The target is a META domain-containing protein from a Rikenellaceae bacterium.

Target sequence: MKRFLMAMIAAATVVACSTEQPTTLENTEWKLVELRGENSPAFAAEPDTFFFSLTEENGLTGVGACNRFFGNYRIGGLDTLMLSPMGMTQMACPNIELEDEFVKMLYEVNTYSIEGNRLVLFNEGEKVAEMEAVAEQK

Starting minibinder sequence: SDLDRMERDLERALEEIRREGDRELERMVRANLREVRRLRREEARAARRGRRGRPPPRYRMLNGLNQLEAMRNFLQ

Predicted structure:
């Protein structure tokens, strides 16, 4: 929308264009908060772990406990989502069992909802995970 | 190498999907194929630049080709 730019123009050249939007499923880094109803200290132990992002080209990327993975996603209808991790590095590290559970959960997702900066993931109506948008700028 | 095997598997899957005419599944496989090819080229560049004696990271295919069939059903 062109008119909200006028209010911002005085401050303006800092705005990364007209794209300040509510949190969206795509192009947001989603950090794991809760997995299958459980909250583990491991999820918050390191900032660049247990997260994924969805890109505009149907790409899925992320990190479990220590292993980077990539794959696909697909959105359908208003709230359908399918995630498909396809490849992953193969390192041993603490919390590898939670990494396996995180990746397994991603395969199970078929719907989602977003409220504010929170993404909730479901399998056939059952919540399987909650994610939180990483609000950090570069 | 692991990435060479992944690429071949994805190329074969892509050919099968194209014969069936599933454009959305084709797009997904192409995205993965692009990523695998990028990683292969980065691996080759690292070897040429003299990361001497350091093996590249090992990769494994996750539930890849079976998951492609699930995504096809999801689209129906």
């Amino acid at each position: 929308m062109k008119r909200f730019l006028m209010a911002m123009i005085a401050a303006a050249t800092v705005v990364a264009c007209s794209t300040e939007q509510p949190t969206t499923l795509e192009n947001t880094e989603w950090k794991l908060v809760e997995l299958r109803g459980e909250n583990s200290p491991a999820f918050a132990a390191e900032p660049d772990t247990f997260f994924f992002s969805l890109t505009e080209e149907n790409g899925l990327t992320g990190v479990g406990a220590c292993n980077r993975f990539f794959g696909n996603y697909r959105i359908g209808g208003l709230d359908t989502l399918m995630l498909s991790p396809m490849g992953m590095t193969q390192m041993a590290c603490p919390n590898i069992e939670l990494e396996d559970e995180f990746v397994k959960m991603l395969y199970e997702v078929n719907t989602y909802s977003i409220e504010g900066n929170r993404l909730v993931l479901f399998n056939e109506g059952e919540k399987v995970a909650e994610m939180e948008a990483v609000a950090e700028q570069k | 190498s692991d990435l060479d095997r992944m690429e071949r598997d994805l190329e074969r899957a892509l050919e099968e999907i194209r014969r069936e005419g599933d454009r959305e599944l084709e797009r997904m496989v192409r995205a993965n194929l692009r990523e695998v090819r990028r990683l292969r080229r980065e691996e080759a560049r690292a070897a040429r630049r003299g990361r001497r004696g350091r093996p590249p990271p090992r990769y494994r295919m996750l539930n890849g080709l079976n998951q492609l069939e699930a995504m096809r059903n999801f689209l129906q």

Every structure and effect on binding described here is a computed estimate, and none has been measured.

The first variant changes the binder's arginine 58 to glutamine, in a loop, and is predicted to impair binding. Arg58 makes a backbone-to-backbone hydrogen bond with the target's Gln90, whereas the variant has no reliable docked position. Glutamine could offer the same backbone atoms, so the contacts do not explain the loss. The starting design stays.

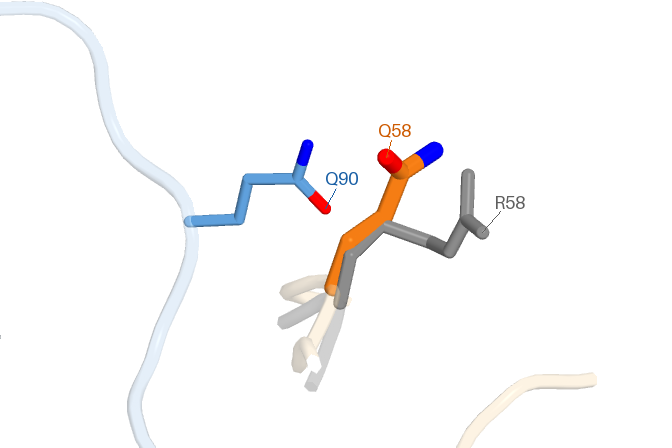
Arginine 58 to glutamine near Gln90, with the old side chain in gray, the new one in orange and the target in blue. In every panel, a dashed line is a polar contact in that particular model; the text follows the consensus of the predictions, so the two can differ.

Changing glutamate 35 to aspartate in the binder's second helix, together with arginine 58 to lysine, is expected to hurt. Originally Glu35 rests against the target's Phe70 and Arg58 bonds to Gln90, but now the binder cannot be placed with confidence. Keeping both charges is apparently not enough, though neither swap can be blamed alone.

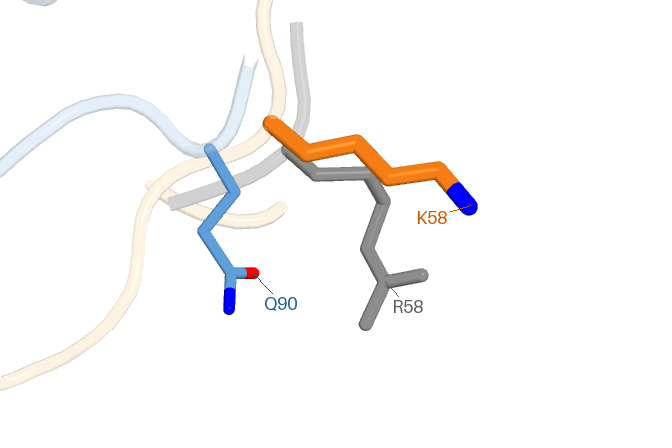
Arginine 58 to lysine, with the target's Gln90.

In the third helix, methionine 71 to phenylalanine is predicted to make little difference. Met71 touches the target's Met82 and Ser84. The ring keeps these, reaches Asn72, Tyr73 and Arg74, and adds a backbone hydrogen bond to Arg74, while the binder's Gln67 loses its bond to the target's Leu83. Broader contact brings no clear benefit here, and methionine stays.

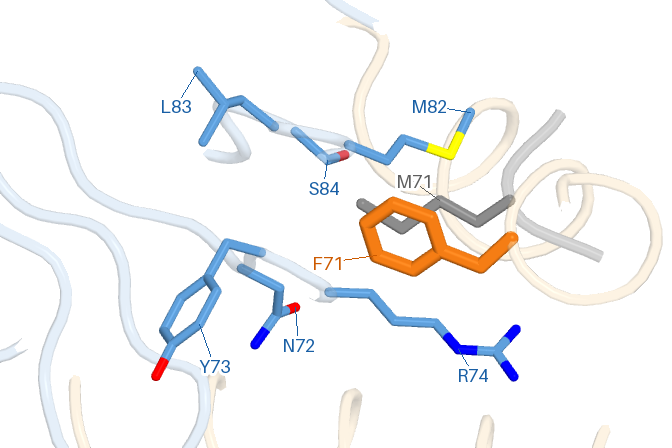
Methionine 71 to phenylalanine, with the target's Asn72 to Arg74 and Met82 to Ser84.

Swapping glutamine 67 to alanine, also in the third helix, is predicted to improve binding. Gln67 hydrogen-bonds to the backbone of the target's Leu83 and lies against Ser84 and Tyr107, while alanine makes no lasting contact. The whole binder shifts: its Asn32 moves from the target's Met86 to Phe70, its Arg27 meets Glu57, and its Arg60 gives up a salt bridge with Asp100. Trimming the side chain may allow a better overall fit, even though the binder's Arg38 now sits near the like-charged target Arg68. This becomes the best design so far.

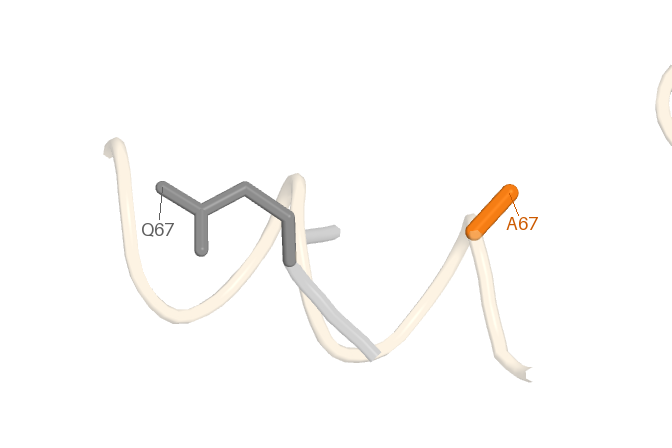
Glutamine 67 to alanine, with the old binder superimposed on the new pose.

The next variant pairs tyrosine 59 to tryptophan, in the binder's strand, with leucine 62 to asparagine, in the following loop, and is expected to help. Tyr59 touches only the target's Thr89, but the larger tryptophan ring also covers Arg68, Phe70, Gly87 and Met88. Asn62 keeps the backbone bond to the target's Met86 while giving up leucine's packing along Pro85 to Met88. A salt bridge also forms between the binder's Glu42 and the target's Arg68. Tryptophan is a plausible source of the gain, but this pair cannot establish that. Both swaps are carried forward.

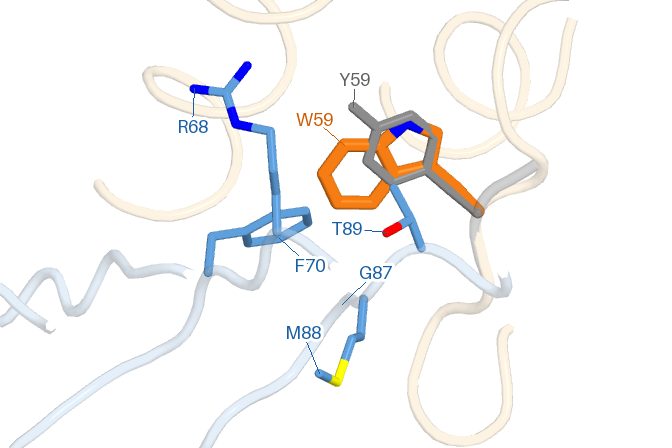
Tyrosine 59 to tryptophan, with the target's Arg68, Phe70, Gly87, Met88 and Thr89.

Arginine 54 to glycine, in a binder loop, is predicted to be harmless. Neither residue stays in touch with the target, and a new hydrogen bond from the binder's Asn62 to the target's Tyr107 brings no evident advantage. The best design so far is unchanged.

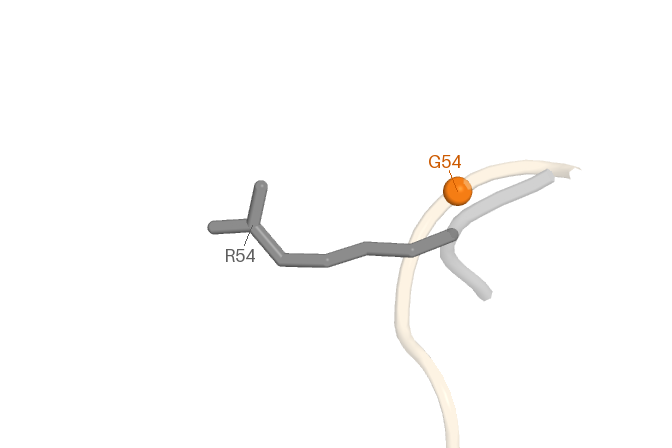
Arginine 54 to glycine, with no target residue close enough to show.

Changing valine 36 to serine in the second helix is predicted to diminish binding sharply. Valine presses against the target's Phe70, which serine only grazes, and the binder's Met61 loses that ring too. A small polar side chain probably leaves this hydrophobic surface poorly covered, so valine stays.

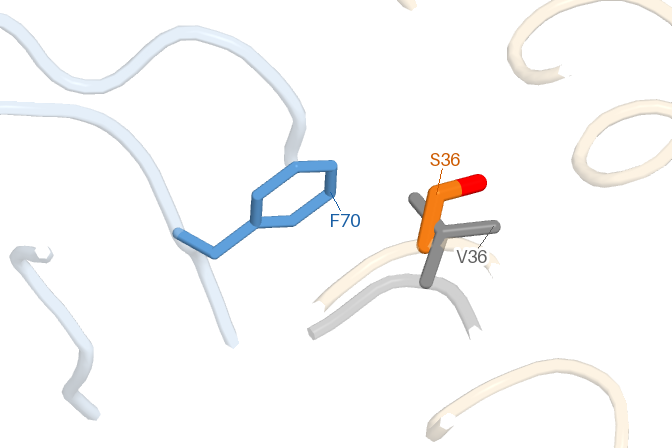
Valine 36 to serine, with the target's Phe70.

Asparagine 62 to methionine, in the loop after the strand, is predicted to boost binding. The backbone bond to the target's Met86 persists, and the new side chain lies along Pro85, Met86, Gly87, Met88 and Tyr107. Like the original leucine, methionine offers nonpolar packing that asparagine lacks, which likely accounts for the gain. This is now the best design so far.

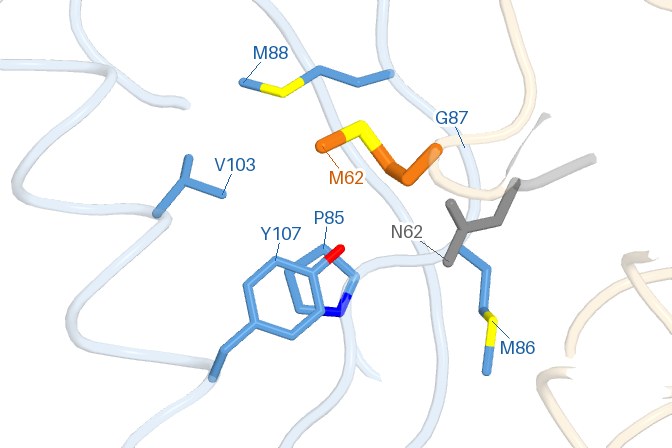
Asparagine 62 to methionine, with the target's Pro85 to Met88, Val103 and Tyr107.

In the first helix, glutamate 15 to arginine leaves predicted binding about the same. Neither side chain engages the target, which may be why reversing the charge matters so little. The swap is not kept.

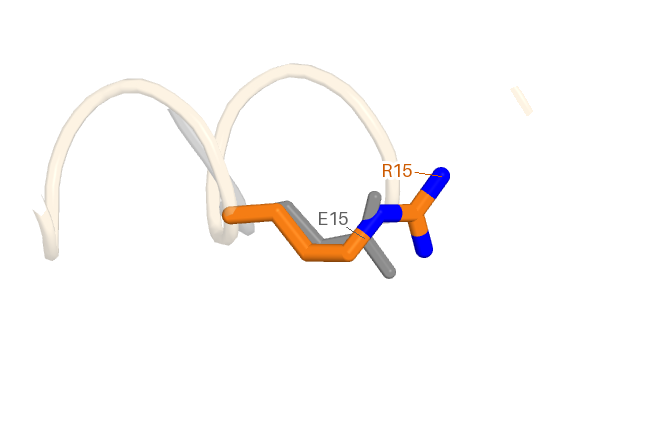
Glutamate 15 to arginine, with no target residue within view.

A variant with methionine 61 to isoleucine, in the strand, is expected to hurt badly. Met61 nestles against the target's Met86, and isoleucine hardly reaches it. The third helix is disturbed as well: the binder's Met71 leaves Met86, and its Phe74 leaves Asn72 and Tyr73. Both side chains are hydrophobic, so shape is the likely issue, with a shorter, branched residue unable to stand in for a long, flexible one.

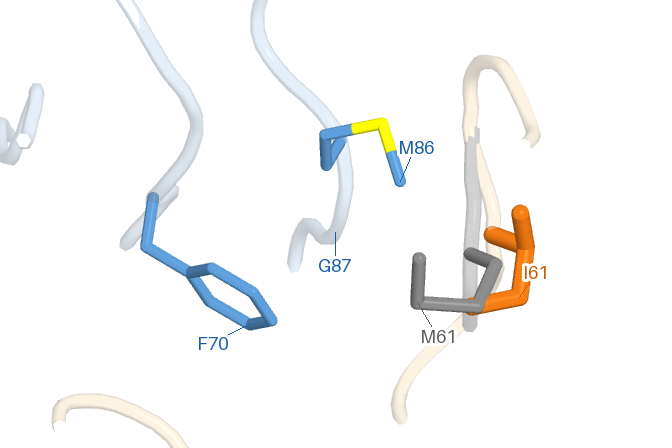
Methionine 61 to isoleucine, with the target's Phe70, Met86 and Gly87.

At the neighboring strand position, arginine 60 to glutamine is predicted to be neutral. Both residues pair with the backbone of the target's Met88 and lean on Gln90, and glutamine adds a hydrogen bond to Gln90. The backbone pairing seems to matter more than the charge here. Arginine is retained.

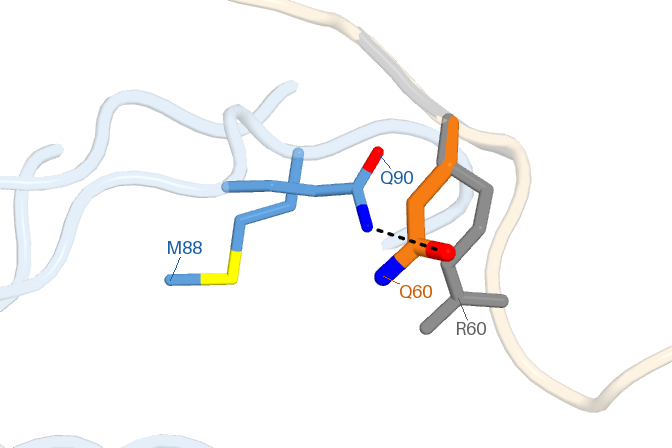
Arginine 60 to glutamine, with the target's Met88 and Gln90.

Swapping asparagine 32 to methionine in the second helix is predicted to be harmful. Asn32 touches the target's Phe70 and hydrogen-bonds to Asn72. Methionine rests on Asn72 and Met86 instead, losing both the bond and the ring contact. This spot appears to suit a compact polar group better than extra hydrophobic bulk.

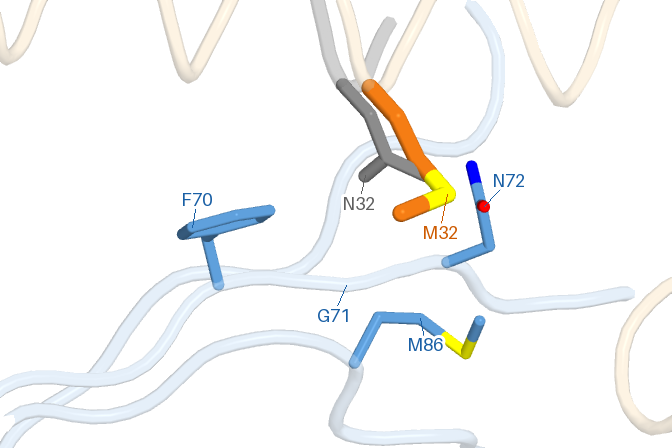
Asparagine 32 to methionine, with the target's Phe70, Gly71, Asn72 and Met86.

Valine 36 to leucine in the second helix, combined with phenylalanine 74 to threonine in the third, is predicted to impair binding severely. Leucine still meets the target's Phe70, as valine does. By this stage the binder's Phe74 spans two target strands, covering Asn72 to Arg74 and Met82 to Ser84, with a backbone bond to Arg74. Threonine offers just a hydrogen bond to Ser84. Losing the ring is the likelier cause, although leucine may also fit poorly.

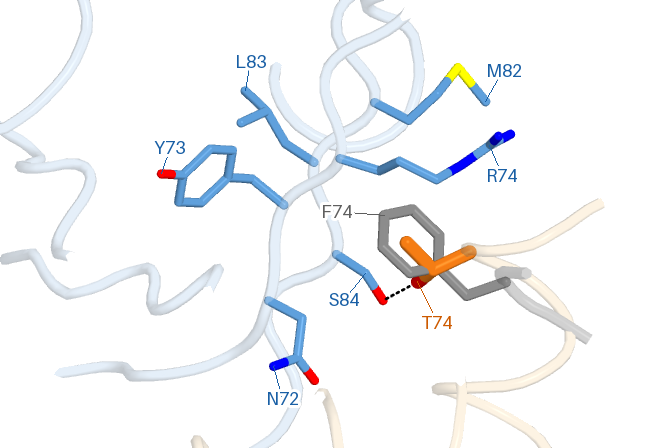
Phenylalanine 74 to threonine, with the target's Asn72 to Arg74 and Met82 to Ser84.

Together, arginine 27 to asparagine in the second helix and tryptophan 59 to phenylalanine in the strand are expected to hurt. Asn27 settles against the target's Glu57, which arginine only brushes, and the binder's Arg30 gains a salt bridge there. Phe59 keeps most of tryptophan's contacts but falls short of the target's Arg68. That lost reach may outweigh the gains, but the two swaps cannot be separated.

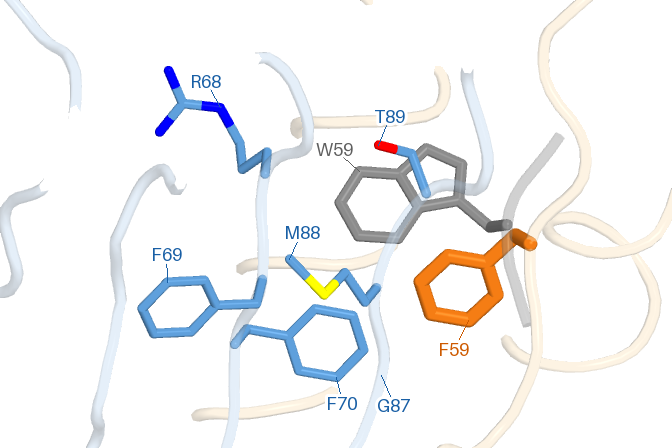
Tryptophan 59 to phenylalanine, with the target's Arg68 to Phe70 and Gly87 to Thr89.

Valine 29 to alanine, in the second helix, is predicted to be helpful. Neither residue has a stable contact with the target, so the interface offers no explanation. Alanine generally favors helices more than valine does and might steady this one. The variant becomes the best design so far.

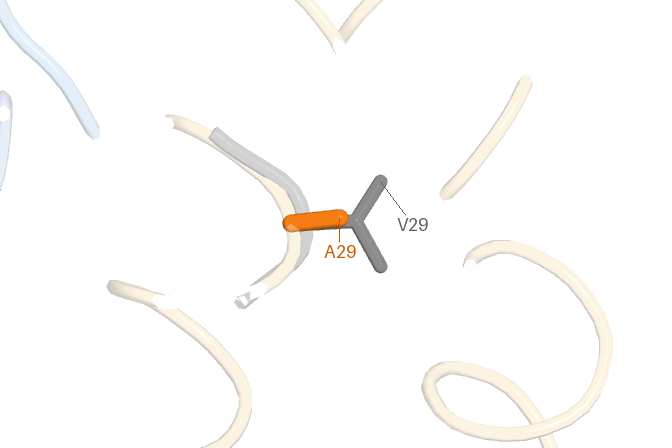
Valine 29 to alanine, with no target residue near enough to draw.

In the loop before the strand, proline 57 to aspartate is expected neither to help nor to hurt. Proline lies against the target's Thr89 and Met91, while aspartate scarcely touches them, suggesting that this packing contributes little. Proline stays.

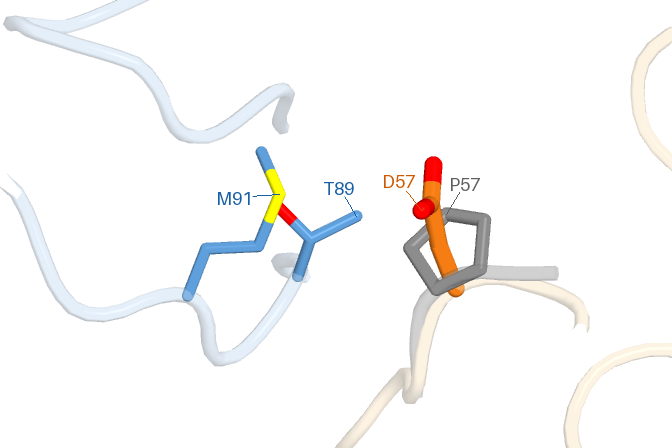
Proline 57 to aspartate, with the target's Thr89 and Met91.

A variant carrying glutamate 35 to glutamine in the second helix and leucine 68 to tyrosine in the third is predicted to diminish binding. Glu35 touches the target's Thr61 and Phe70. Glutamine keeps Phe70 but trades Thr61 for a hydrogen bond to the backbone of Gly71, and the binder's Met28 loses its backbone bond to the target's Asn72. The binder's position 68 makes no consistent target contact with either residue. Tyrosine could still disturb the fold, so the cause remains open.

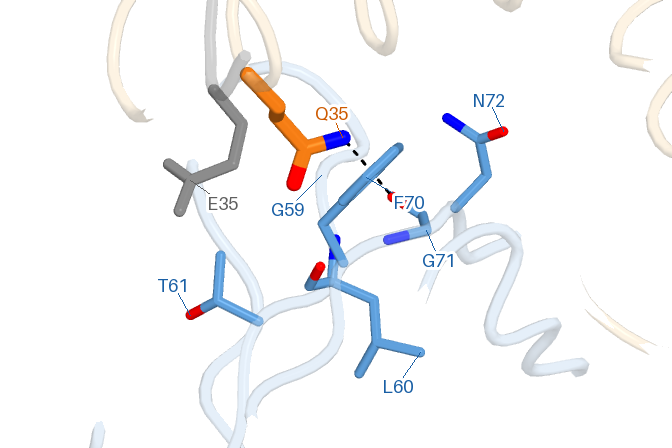
Glutamate 35 to glutamine, with the target's Gly59 to Thr61 and Phe70 to Asn72.

Arginine 27 to lysine, in the second helix, is predicted to have little effect. Both side chains merely skim the target's Glu57 and Asn58. The salt bridge between the binder's Glu24 and the target's Arg74 disappears at no apparent cost, and the swap is not kept.

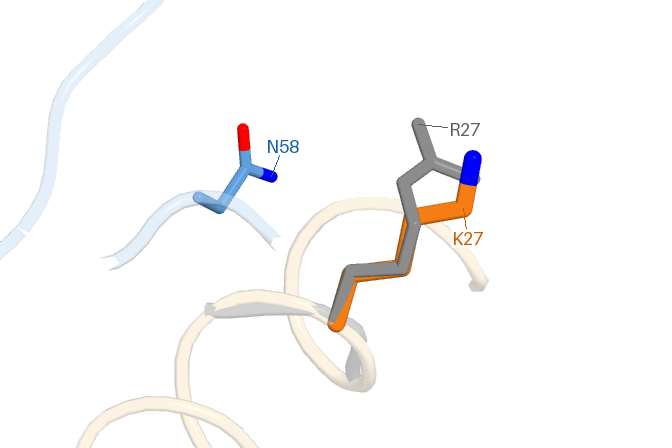
Arginine 27 to lysine, with the target's Asn58.

Returning tryptophan 59 to tyrosine in the strand is predicted to impair binding. Tyrosine keeps only the target's Thr89, giving up Arg68, Phe70, Gly87 and Met88, and new contacts from the binder's Arg30 and Ala31 to the target's Glu57 do not compensate. This swap isolates position 59 and supports the idea that tryptophan's broad ring contributes to the earlier paired gain.

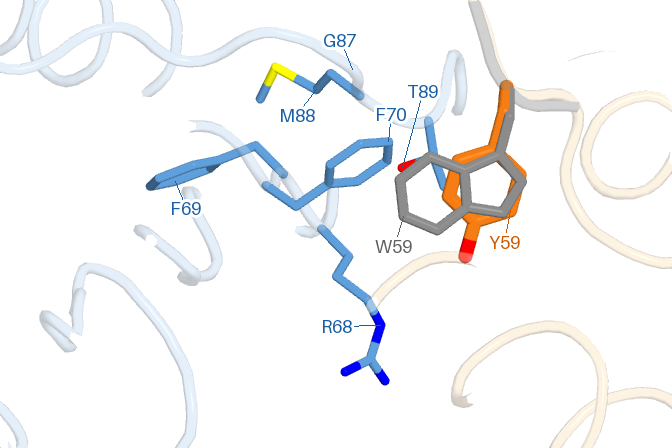
Tryptophan 59 to tyrosine, with the target's Arg68 to Phe70 and Gly87 to Thr89.

The best design overall carries valine 29 to alanine, tyrosine 59 to tryptophan, leucine 62 to methionine (by way of asparagine) and glutamine 67 to alanine. It is predicted to bind far better than the starting design, with a confidently modelled interface.

Final sequence: SDLDRMERDLERALEEIRREGDRELERMARANLREVRRLRREEARAARRGRRGRPPPRWRMMNGLNALEAMRNFLQ

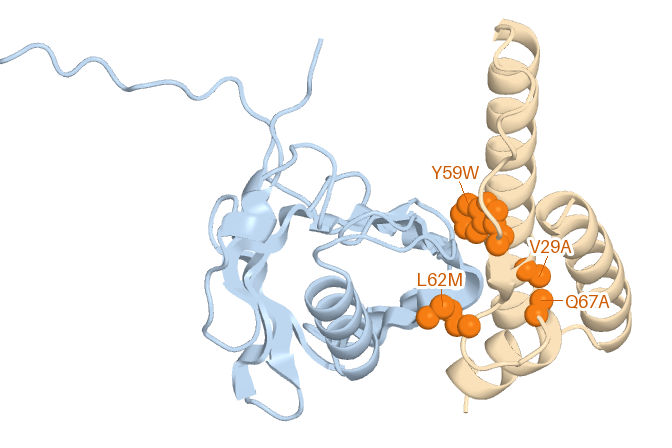
The final complex, with the target in pale blue, the binder in pale orange and the side chains that differ from the start as orange spheres.

The predictions favor a binder that pairs its backbone with the target's Met86, Met88 and Gln90, through positions 62, 60 and 58, and surrounds that pairing with well-fitted hydrophobic side chains. Binder position 59 prefers tryptophan, broad enough to reach from the target's Thr89 to Phe70 and Arg68. Position 61 prefers methionine against the target's Met86, and position 62 does better with methionine than asparagine. Arginine is the safest choice at 58, for reasons the contacts leave unclear.

On the binder's helices, the predictions favor nonpolar Val36 against the target's Phe70, polar Asn32 bonded to Asn72, and small alanines at 29 and 67. The aromatic Phe74 and the acidic Glu35 look worth keeping, though each is changed only alongside another swap. The changes to avoid are serine at 36, isoleucine at 61, methionine at 32 and a smaller ring at 59. Binder positions 15, 27, 54, 57, 60 and 71 tolerate the single swaps tried, and an added hydrogen bond or salt bridge does not by itself promise better predicted binding.